The binder studied here covers a patch of RsmD, a 16S rRNA (guanine(966)-N(2))-methyltransferase from unclassified Rickettsiales, where a β-strand offers its backbone for hydrogen bonding. A helix and neighboring loops complete the surface, which mixes hydrophobic side chains with positively charged lysines.

The target sequence, which may be one domain of the protein, is: MRIISGSLKGRKLFVPKDNKIRPTSDRSKEMIFNTLTTIFTYENITFEDINVLDGCCGTGALGIESLSRGARKTIFADISLSSIKLAKRNCQLLSLHKKSSFLKIDLTSVKNKKFNINLFFLDPPYNLNIYSKILTEIVTKSWISNGAIGVIEIQKNQQIENLDYIEIIKKKKVRNSVFYFIKIRNLFATK

The starting design is a minibinder of 63 residues: MSKEEIEAYSEALKDLHLVPDEEEIKEIVKGGFKNLRKYLEEKGYDEEDFKAAVKKIKKARRR

Predicted starting complex, target first:
Amino acid sequence: MRIISGSLKGRKLFVPKDNKIRPTSDRSKEMIFNTLTTIFTYENITFEDINVLDGCCGTGALGIESLSRGARKTIFADISLSSIKLAKRNCQLLSLHKKSSFLKIDLTSVKNKKFNINLFFLDPPYNLNIYSKILTEIVTKSWISNGAIGVIEIQKNQQIENLDYIEIIKKKKVRNSVFYFIKIRNLFATK
Amino acid sequence: MSKEEIEAYSEALKDLHLVPDEEEIKEIVKGGFKNLRKYLEEKGYDEEDFKAAVKKIKKARRR
Repeated sequence: MRIISGSLKGRKLFVPKDNKIRPTSDRSKEMIFNTLTTIFTYENITFEDINVLDGCCGTGALGIESLSRGARKTIFADISLSSIKLAKRNCQLLSLHKKSSFLKIDLTSVKNKKFNINLFFLDPPYNLNIYSKILTEIVTKSWISNGAIGVIEIQKNQQIENLDYIEIIKKKKVRNSVFYFIKIRNLFATK
Repeated sequence: MSKEEIEAYSEALKDLHLVPDEEEIKEIVKGGFKNLRKYLEEKGYDEEDFKAAVKKIKKARRR
């Protein structure tokens, strides 16, 4: 797997050689970031202004691509220590450690933090409809800034839950996955 | 620096879900609470988190 654009364009990520994990394809990553570039242009956002959450991060591919494109910081989060170690190894190999934080954490149950996340990626397990639980937690616990952009990957036969605090911007299909591009509206603040 | 001091800092950071590598934890311990505060601030943690970590480290130092 290669970094597509930015300061680290063409650099490779370490990916464990086993057939149990389907890595994010270069095509999916290209589609995601082309779509994000369009959204960022419309929203008048640049990568240099954003803090990123790579939730359920795996290899860290999406968070690392964001850093290559100029993101300020990425928080890599996963419940699996082995995934965190993998993402950390990739960041160290690419000299990204000063712009990276690594959390071994269950995103369905977090504490209030002001991480000021402007862009986040969620790829929870397909068999569990936990993405809405994670989304509710990171919004209500103030991890996510108002107006943040999210990318949620789910199976093509599933639909994202219609929540009052999200606006669906785009929906893209790649093979057996559907990628929802959303904008967060903070509806928990009292008027 | 002692192995016990490294462990005390490591456990405090683990309570905050942080996963510093060996080099990072050694650099933090080398500078004590000054470096701990700086590290936590860089990772987006606040003064309450710092105070909780310090309290845990001080508790671990007692025999």

Every structure and outcome below is computed by prediction, and none is measured in an experiment.

In the starting model, the loop after the binder's first helix runs along the target strand, with binder His17 and Val19 pairing their backbones with target Lys104 and Phe102, respectively. Binder Glu24 forms a salt bridge with target Lys88. Farther along the binder, Glu42 and Lys43 make hydrogen bonds from helix 3, Tyr45 rests against target Lys113 and Phe115, and Asp49 pairs with the charge of that same lysine. Each candidate is an edit of the template, meaning the best design so far, and is judged against it.

## Candidate 1: H17L

H17L seems to diminish predicted affinity sharply. In the template, binder His17 lies against target Leu103 and Ile105 and, besides pairing backbones with Lys104, makes a further hydrogen bond to that residue's backbone. With leucine, the binder can no longer be placed reliably on the target. Leucine suits hydrophobic neighbors but has no polar side-chain group, so the site may need more than nonpolar contact. The template keeps His17.

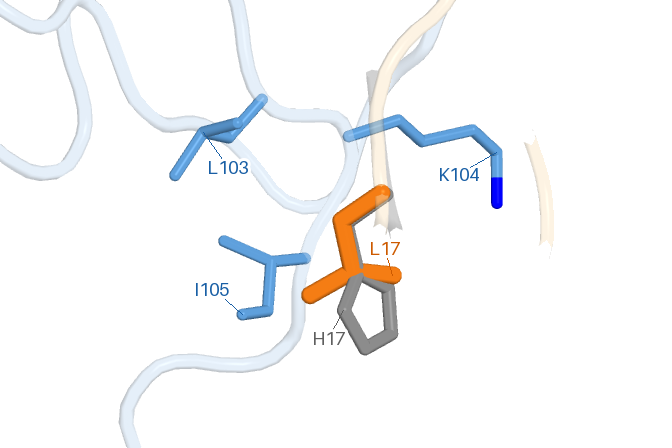
H17L overlaid on the template's pose, with the old side chain in gray, the new one in orange, and target Leu103, Lys104 and Ile105 in blue. These views use one predicted model apiece and draw its polar contacts as dashes; the text goes by what most predictions agree on, which may be fewer bonds.

## Candidate 2: I25V

Within the binder, the I25V edit increases predicted affinity for the target. Position 25 is in helix 2, and neither side chain keeps a lasting contact with the target. Elsewhere, binder Val19 gains contact with target Lys104. Trimming a carbon may let the nearby loop settle differently, although that is an inference. I25V enters the template.

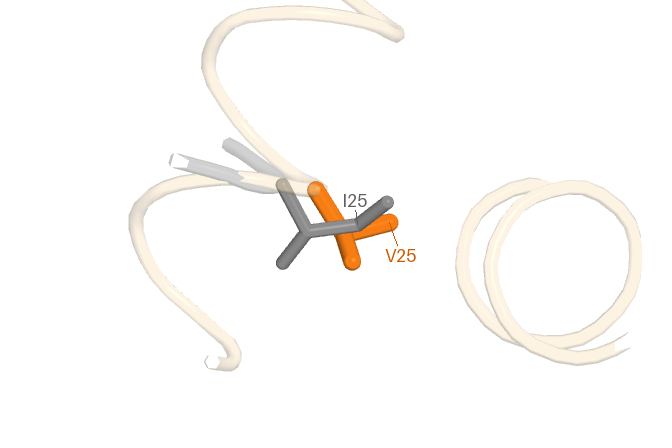
I25V in the binder, with no target residue near enough to be drawn.

## Candidate 3: D21E

According to the prediction, D21E makes the binder worse at holding the target. Asp21, in the binder's first loop, forms a salt bridge with target Lys88. Glutamate keeps the bridge and also lies against the lysine, so the contacts do not explain the loss. Its longer, more flexible side chain may cost more to hold in place. Asp21 stays.

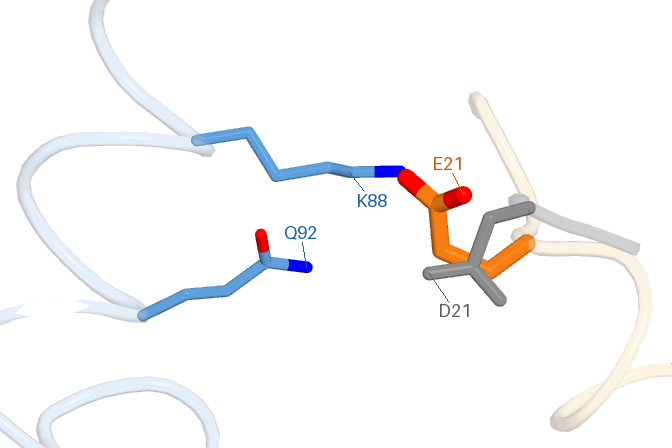
D21E beside target Lys88 and Gln92.

## Candidate 4: P20V

Versus the template, P20V is predicted to bind far better. Proline and valine alike only graze target Lys88 from this loop position. The gains appear elsewhere: binder Val19 now nestles against target Phe102, and binder Lys43 hydrogen-bonds to the backbone of target His97.

Proline's ring restricts the backbone, whereas β-branched valine favors extended conformations. A plausible reading is that valine helps the loop lie along the target strand. P20V is carried forward with I25V.

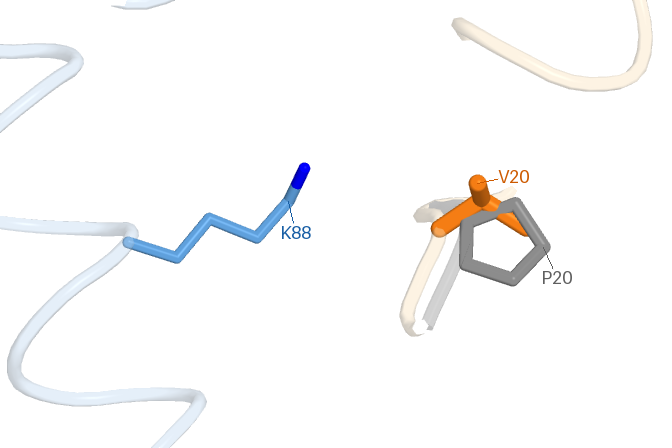
P20V beside target Lys88.

## Candidate 5: H17F

The computed effect of H17F on binding is strongly unfavorable. Binder His17 hydrogen-bonds to the backbone of target Lys104 and touches Ile105, while the phenylalanine version finds no dependable position on the target. Phenylalanine retains a flat ring but lacks histidine's nitrogens. Taken with H17L, this suggests that polarity matters here and that a ring alone is insufficient. The edit is dropped.

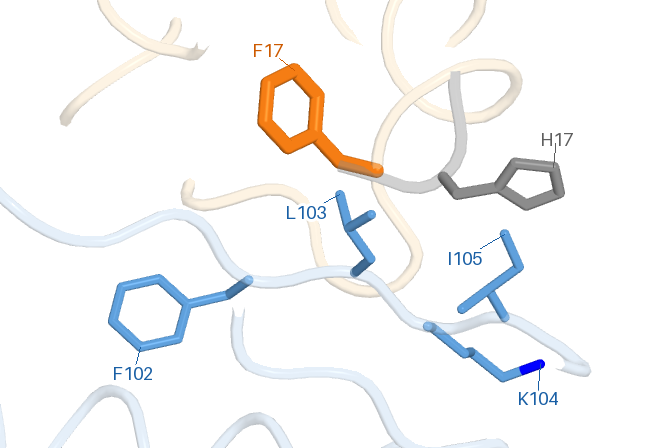
H17F overlaid on the template's pose, with target Phe102, Leu103, Lys104 and Ile105.

## Candidate 6: Y45R

With Y45R, the modelled interaction is reinforced. Tyr45, in the loop after the binder's third helix, leans on target Lys113 and Phe115. Arginine keeps the Phe115 contact, and binder Glu42 gains one with target Lys98.

The edit also brings a positive charge close to target Lys113, which would ordinarily be a cost. Arginine's flat guanidinium group can interact well with aromatic rings, and this, or the new contact elsewhere, may outweigh the repulsion. Y45R joins the template.

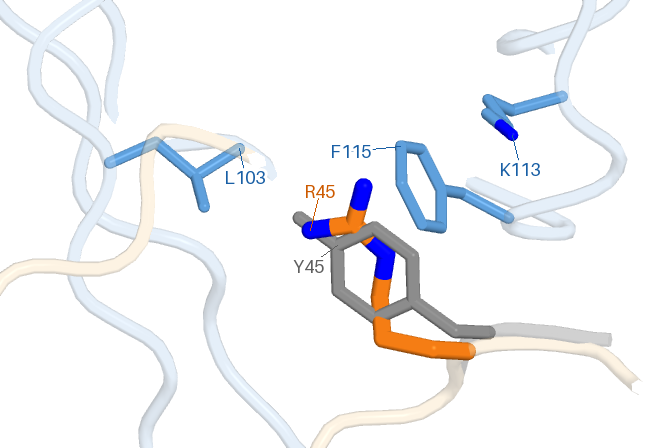
Y45R among target Leu103, Lys113 and Phe115.

## Candidate 7: R45K

R45K appears to lower the computed affinity. Lysine gives up arginine's contact with target Phe115 and only brushes Leu103. Binder Lys43 gains a backbone hydrogen bond to target Ser101, and binder Asp46 a salt bridge with target Lys113, but these evidently do not compensate. Tyrosine and arginine both reach Phe115, so a broad, flat group probably matters more than charge alone. Arg45 remains.

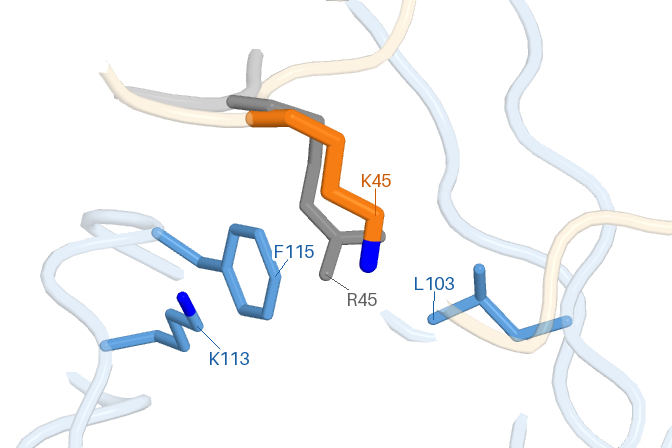
R45K among target Leu103, Lys113 and Phe115.

## Candidate 8: D46S

The D46S edit greatly decreases the binder's expected affinity. Loop residue Asp46 has only marginal contact with target Lys113, yet with serine the model cannot settle on a bound arrangement. So faint a contact hardly explains the result. Aspartate may help organize the turn into helix 4, or balance the positive charges of binder Arg45 and target Lys113. The template retains it.

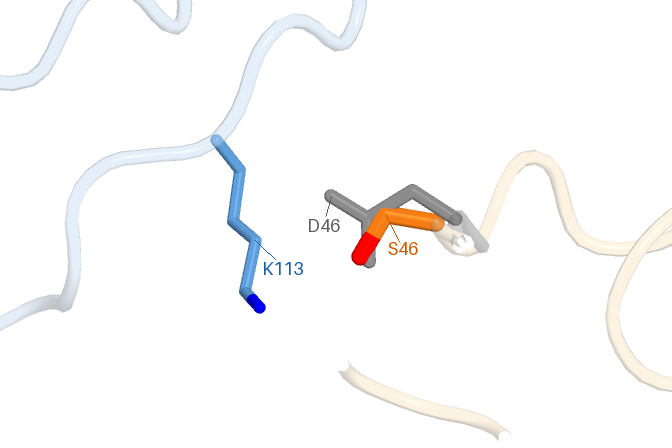
D46S overlaid on the template's pose, near target Lys113.

## Candidate 9: K43S

The prediction has K43S making the binder much worse at holding the target. From helix 3, binder Lys43 hydrogen-bonds to the backbone of target His97 and Ser100 and lies against Ser101. With serine, the binder's placement becomes uncertain. Lysine carries a hydrogen-bond donor on a long arm, and serine is probably too short to span the gap. Lys43 is kept.

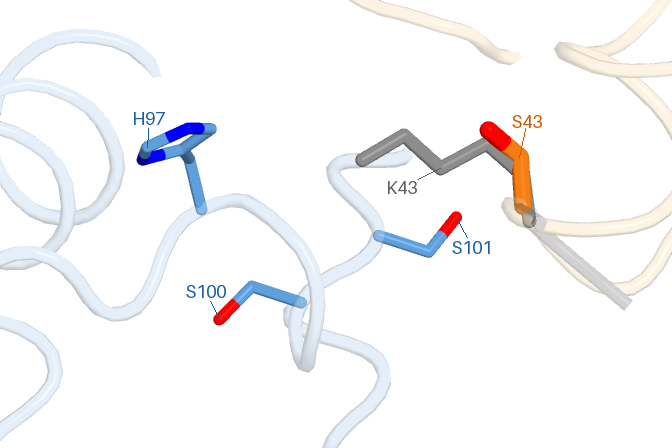
K43S overlaid on the template's pose, with target His97, Ser100 and Ser101.

## Candidate 10: L16E

Compared with the template, L16E is predicted to bind about equally well. Leu16, in the binder's first helix, scarcely meets target Leu103. Glutamate forms salt bridges with target Lys111 and Lys113. Binder Asp15 also pairs with Lys111, and binder Val19 gains a backbone hydrogen bond to target Lys88.

Exposed salt bridges often do little more than repay the cost of displacing water from the charges, which may be why these bring no clear gain. The edit is not adopted.

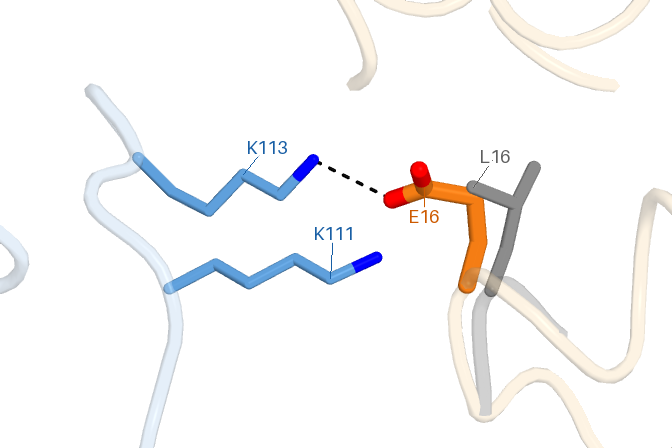
L16E beside target Lys111 and Lys113.

## Candidate 11: K38E

For K38E, the predicted effect on binding is essentially null. Neither lysine nor glutamate consistently reaches the target from this site in helix 3. Even opposite a lysine-rich surface, a charge reversal away from the contacts seems to count for little. The template keeps Lys38.

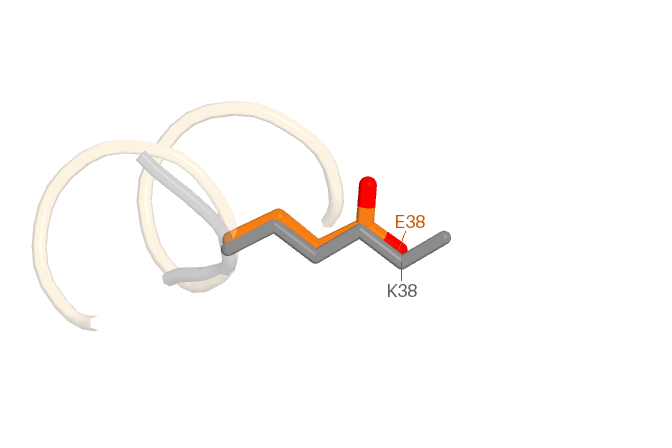
K38E in the binder, with no target residue close enough to show.

## Candidate 12: H17E

With H17E, the modelled interaction is largely undisturbed. Glutamate preserves the backbone pairing with target Lys104 and the contact with Ile105. It loses histidine's additional hydrogen bond but picks up contact with target Leu103.

That additional bond is therefore dispensable in the model, at least with glutamate present. Polarity is what histidine and glutamate share and leucine and phenylalanine lack, so it remains the likelier requirement. With no clear gain, His17 stays.

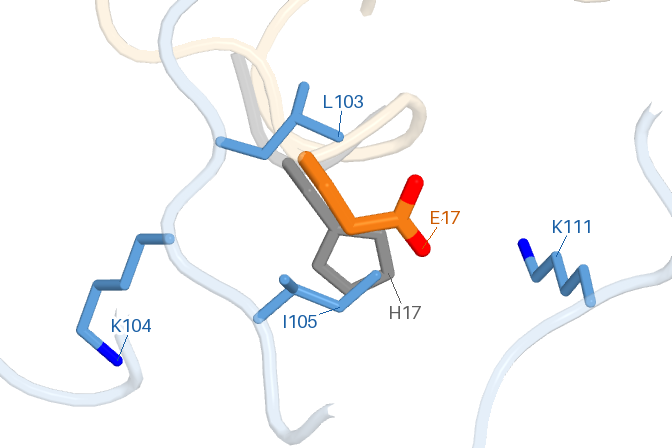
H17E among target Leu103, Lys104, Ile105 and Lys111.

## Candidate 13: D21Y

D21Y seems to cut predicted affinity severely. In the current template, binder Asp21 only skims target Lys88 and Gln92. Tyrosine presses against both, reaches target His97 and Phe102, and hydrogen-bonds to the backbone of Lys88. These added contacts do not account for the loss. Since glutamate also fares worse here, the loop may need a short side chain to keep its shape. The edit is discarded.

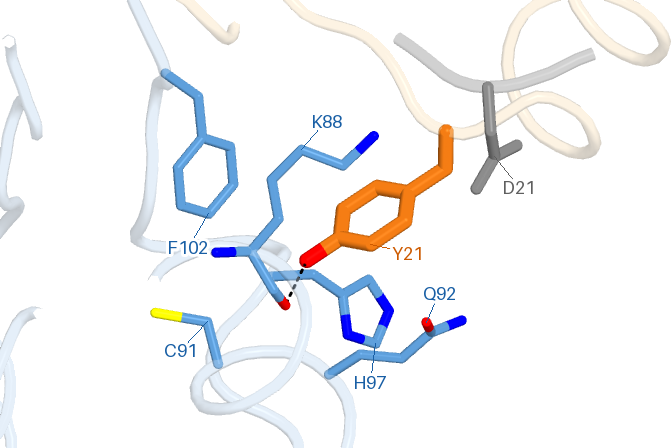
D21Y among target Lys88, Cys91, Gln92, His97 and Phe102.

## Candidate 14: V20Y

Within the binder, V20Y decreases the computed affinity. Tyrosine, like valine, makes only glancing contact with target Lys88, and binder Asp21 gains a hydrogen bond to target Gln92, so no lost contact explains the decline. Valine outperforms both proline and tyrosine, perhaps because a compact, branched residue best supports the loop's conformation. Val20 is retained.

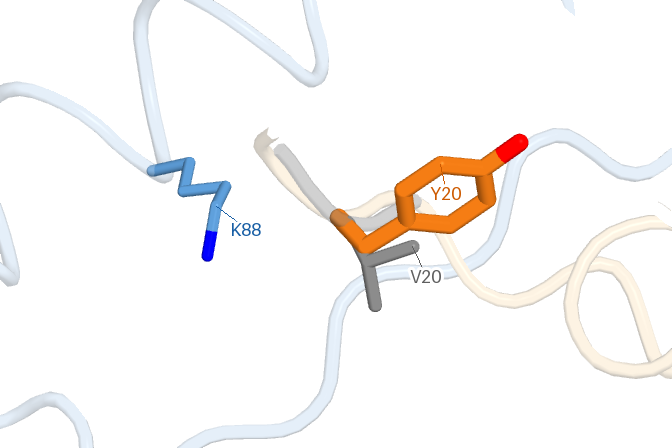
V20Y beside target Lys88.

## Candidate 15: K43R

According to the prediction, K43R leaves the binder far worse at holding the target. Arginine still lies against target Ser101 but loses the hydrogen bonds to the backbone of His97 and Ser100. Binder Glu42 also parts from target Lys98. The charge is unchanged, so together with K43S this points to a need for lysine's particular reach and small tip. The template is unchanged.

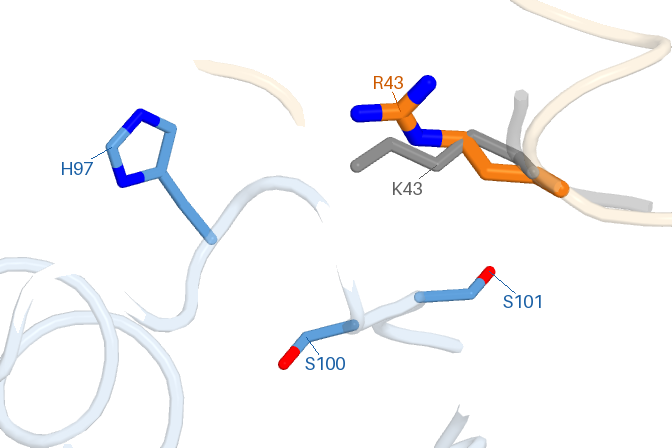
K43R among target His97, Ser100 and Ser101.

## The design and its interface

The best design overall carries P20V/I25V/Y45R. It is predicted to bind far better than the start, and its interface is modelled with confidence.

Its sequence is: MSKEEIEAYSEALKDLHLVVDEEEVKEIVKGGFKNLRKYLEEKGRDEEDFKAAVKKIKKARRR

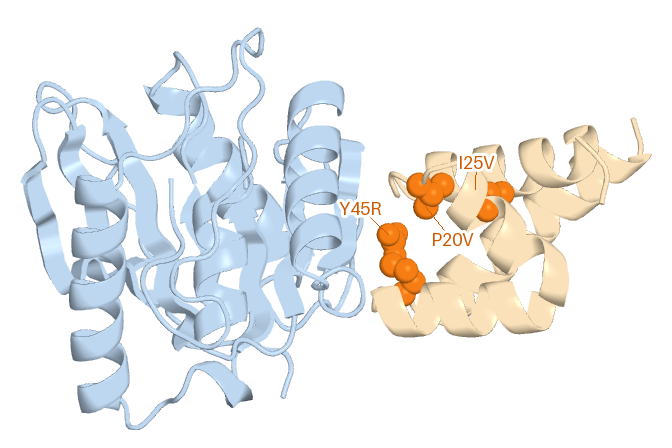
The whole final complex, with the target in pale blue, the binder in pale orange and the side chains of P20V/I25V/Y45R as orange spheres.

The predictions favor a binder whose first loop pairs with the backbone of target Phe102 and Lys104. Binder position 17 does best with a polar residue, histidine or glutamate, and poorly with leucine or phenylalanine. Binder Leu18 covers target Leu103, while binder Val19 fits against target Leu81, Ile84, Phe102 and Lys104. Binder Glu24 and Asp49 supply salt bridges to target Lys88 and Lys113, and binder Glu42 meets target Lys73 and Lys98. These hydrophobic and acidic roles rest on the modelled contacts alone, since no edit tests them.

On the other side of the interface, the predictions favor lysine at binder position 43, reaching the backbone of target His97 and Ser100, and arginine at 45, against target Phe115. They also favor binder residues with little or no direct contact: valine at 20 and 25, and aspartate at 21 and 46. They argue against enlarging position 21, placing tyrosine at 20 or serine at 43 or 46, and treating lysine and arginine as interchangeable. Added negative charge at binder position 16 or 38 is tolerated but brings no clear predicted gain.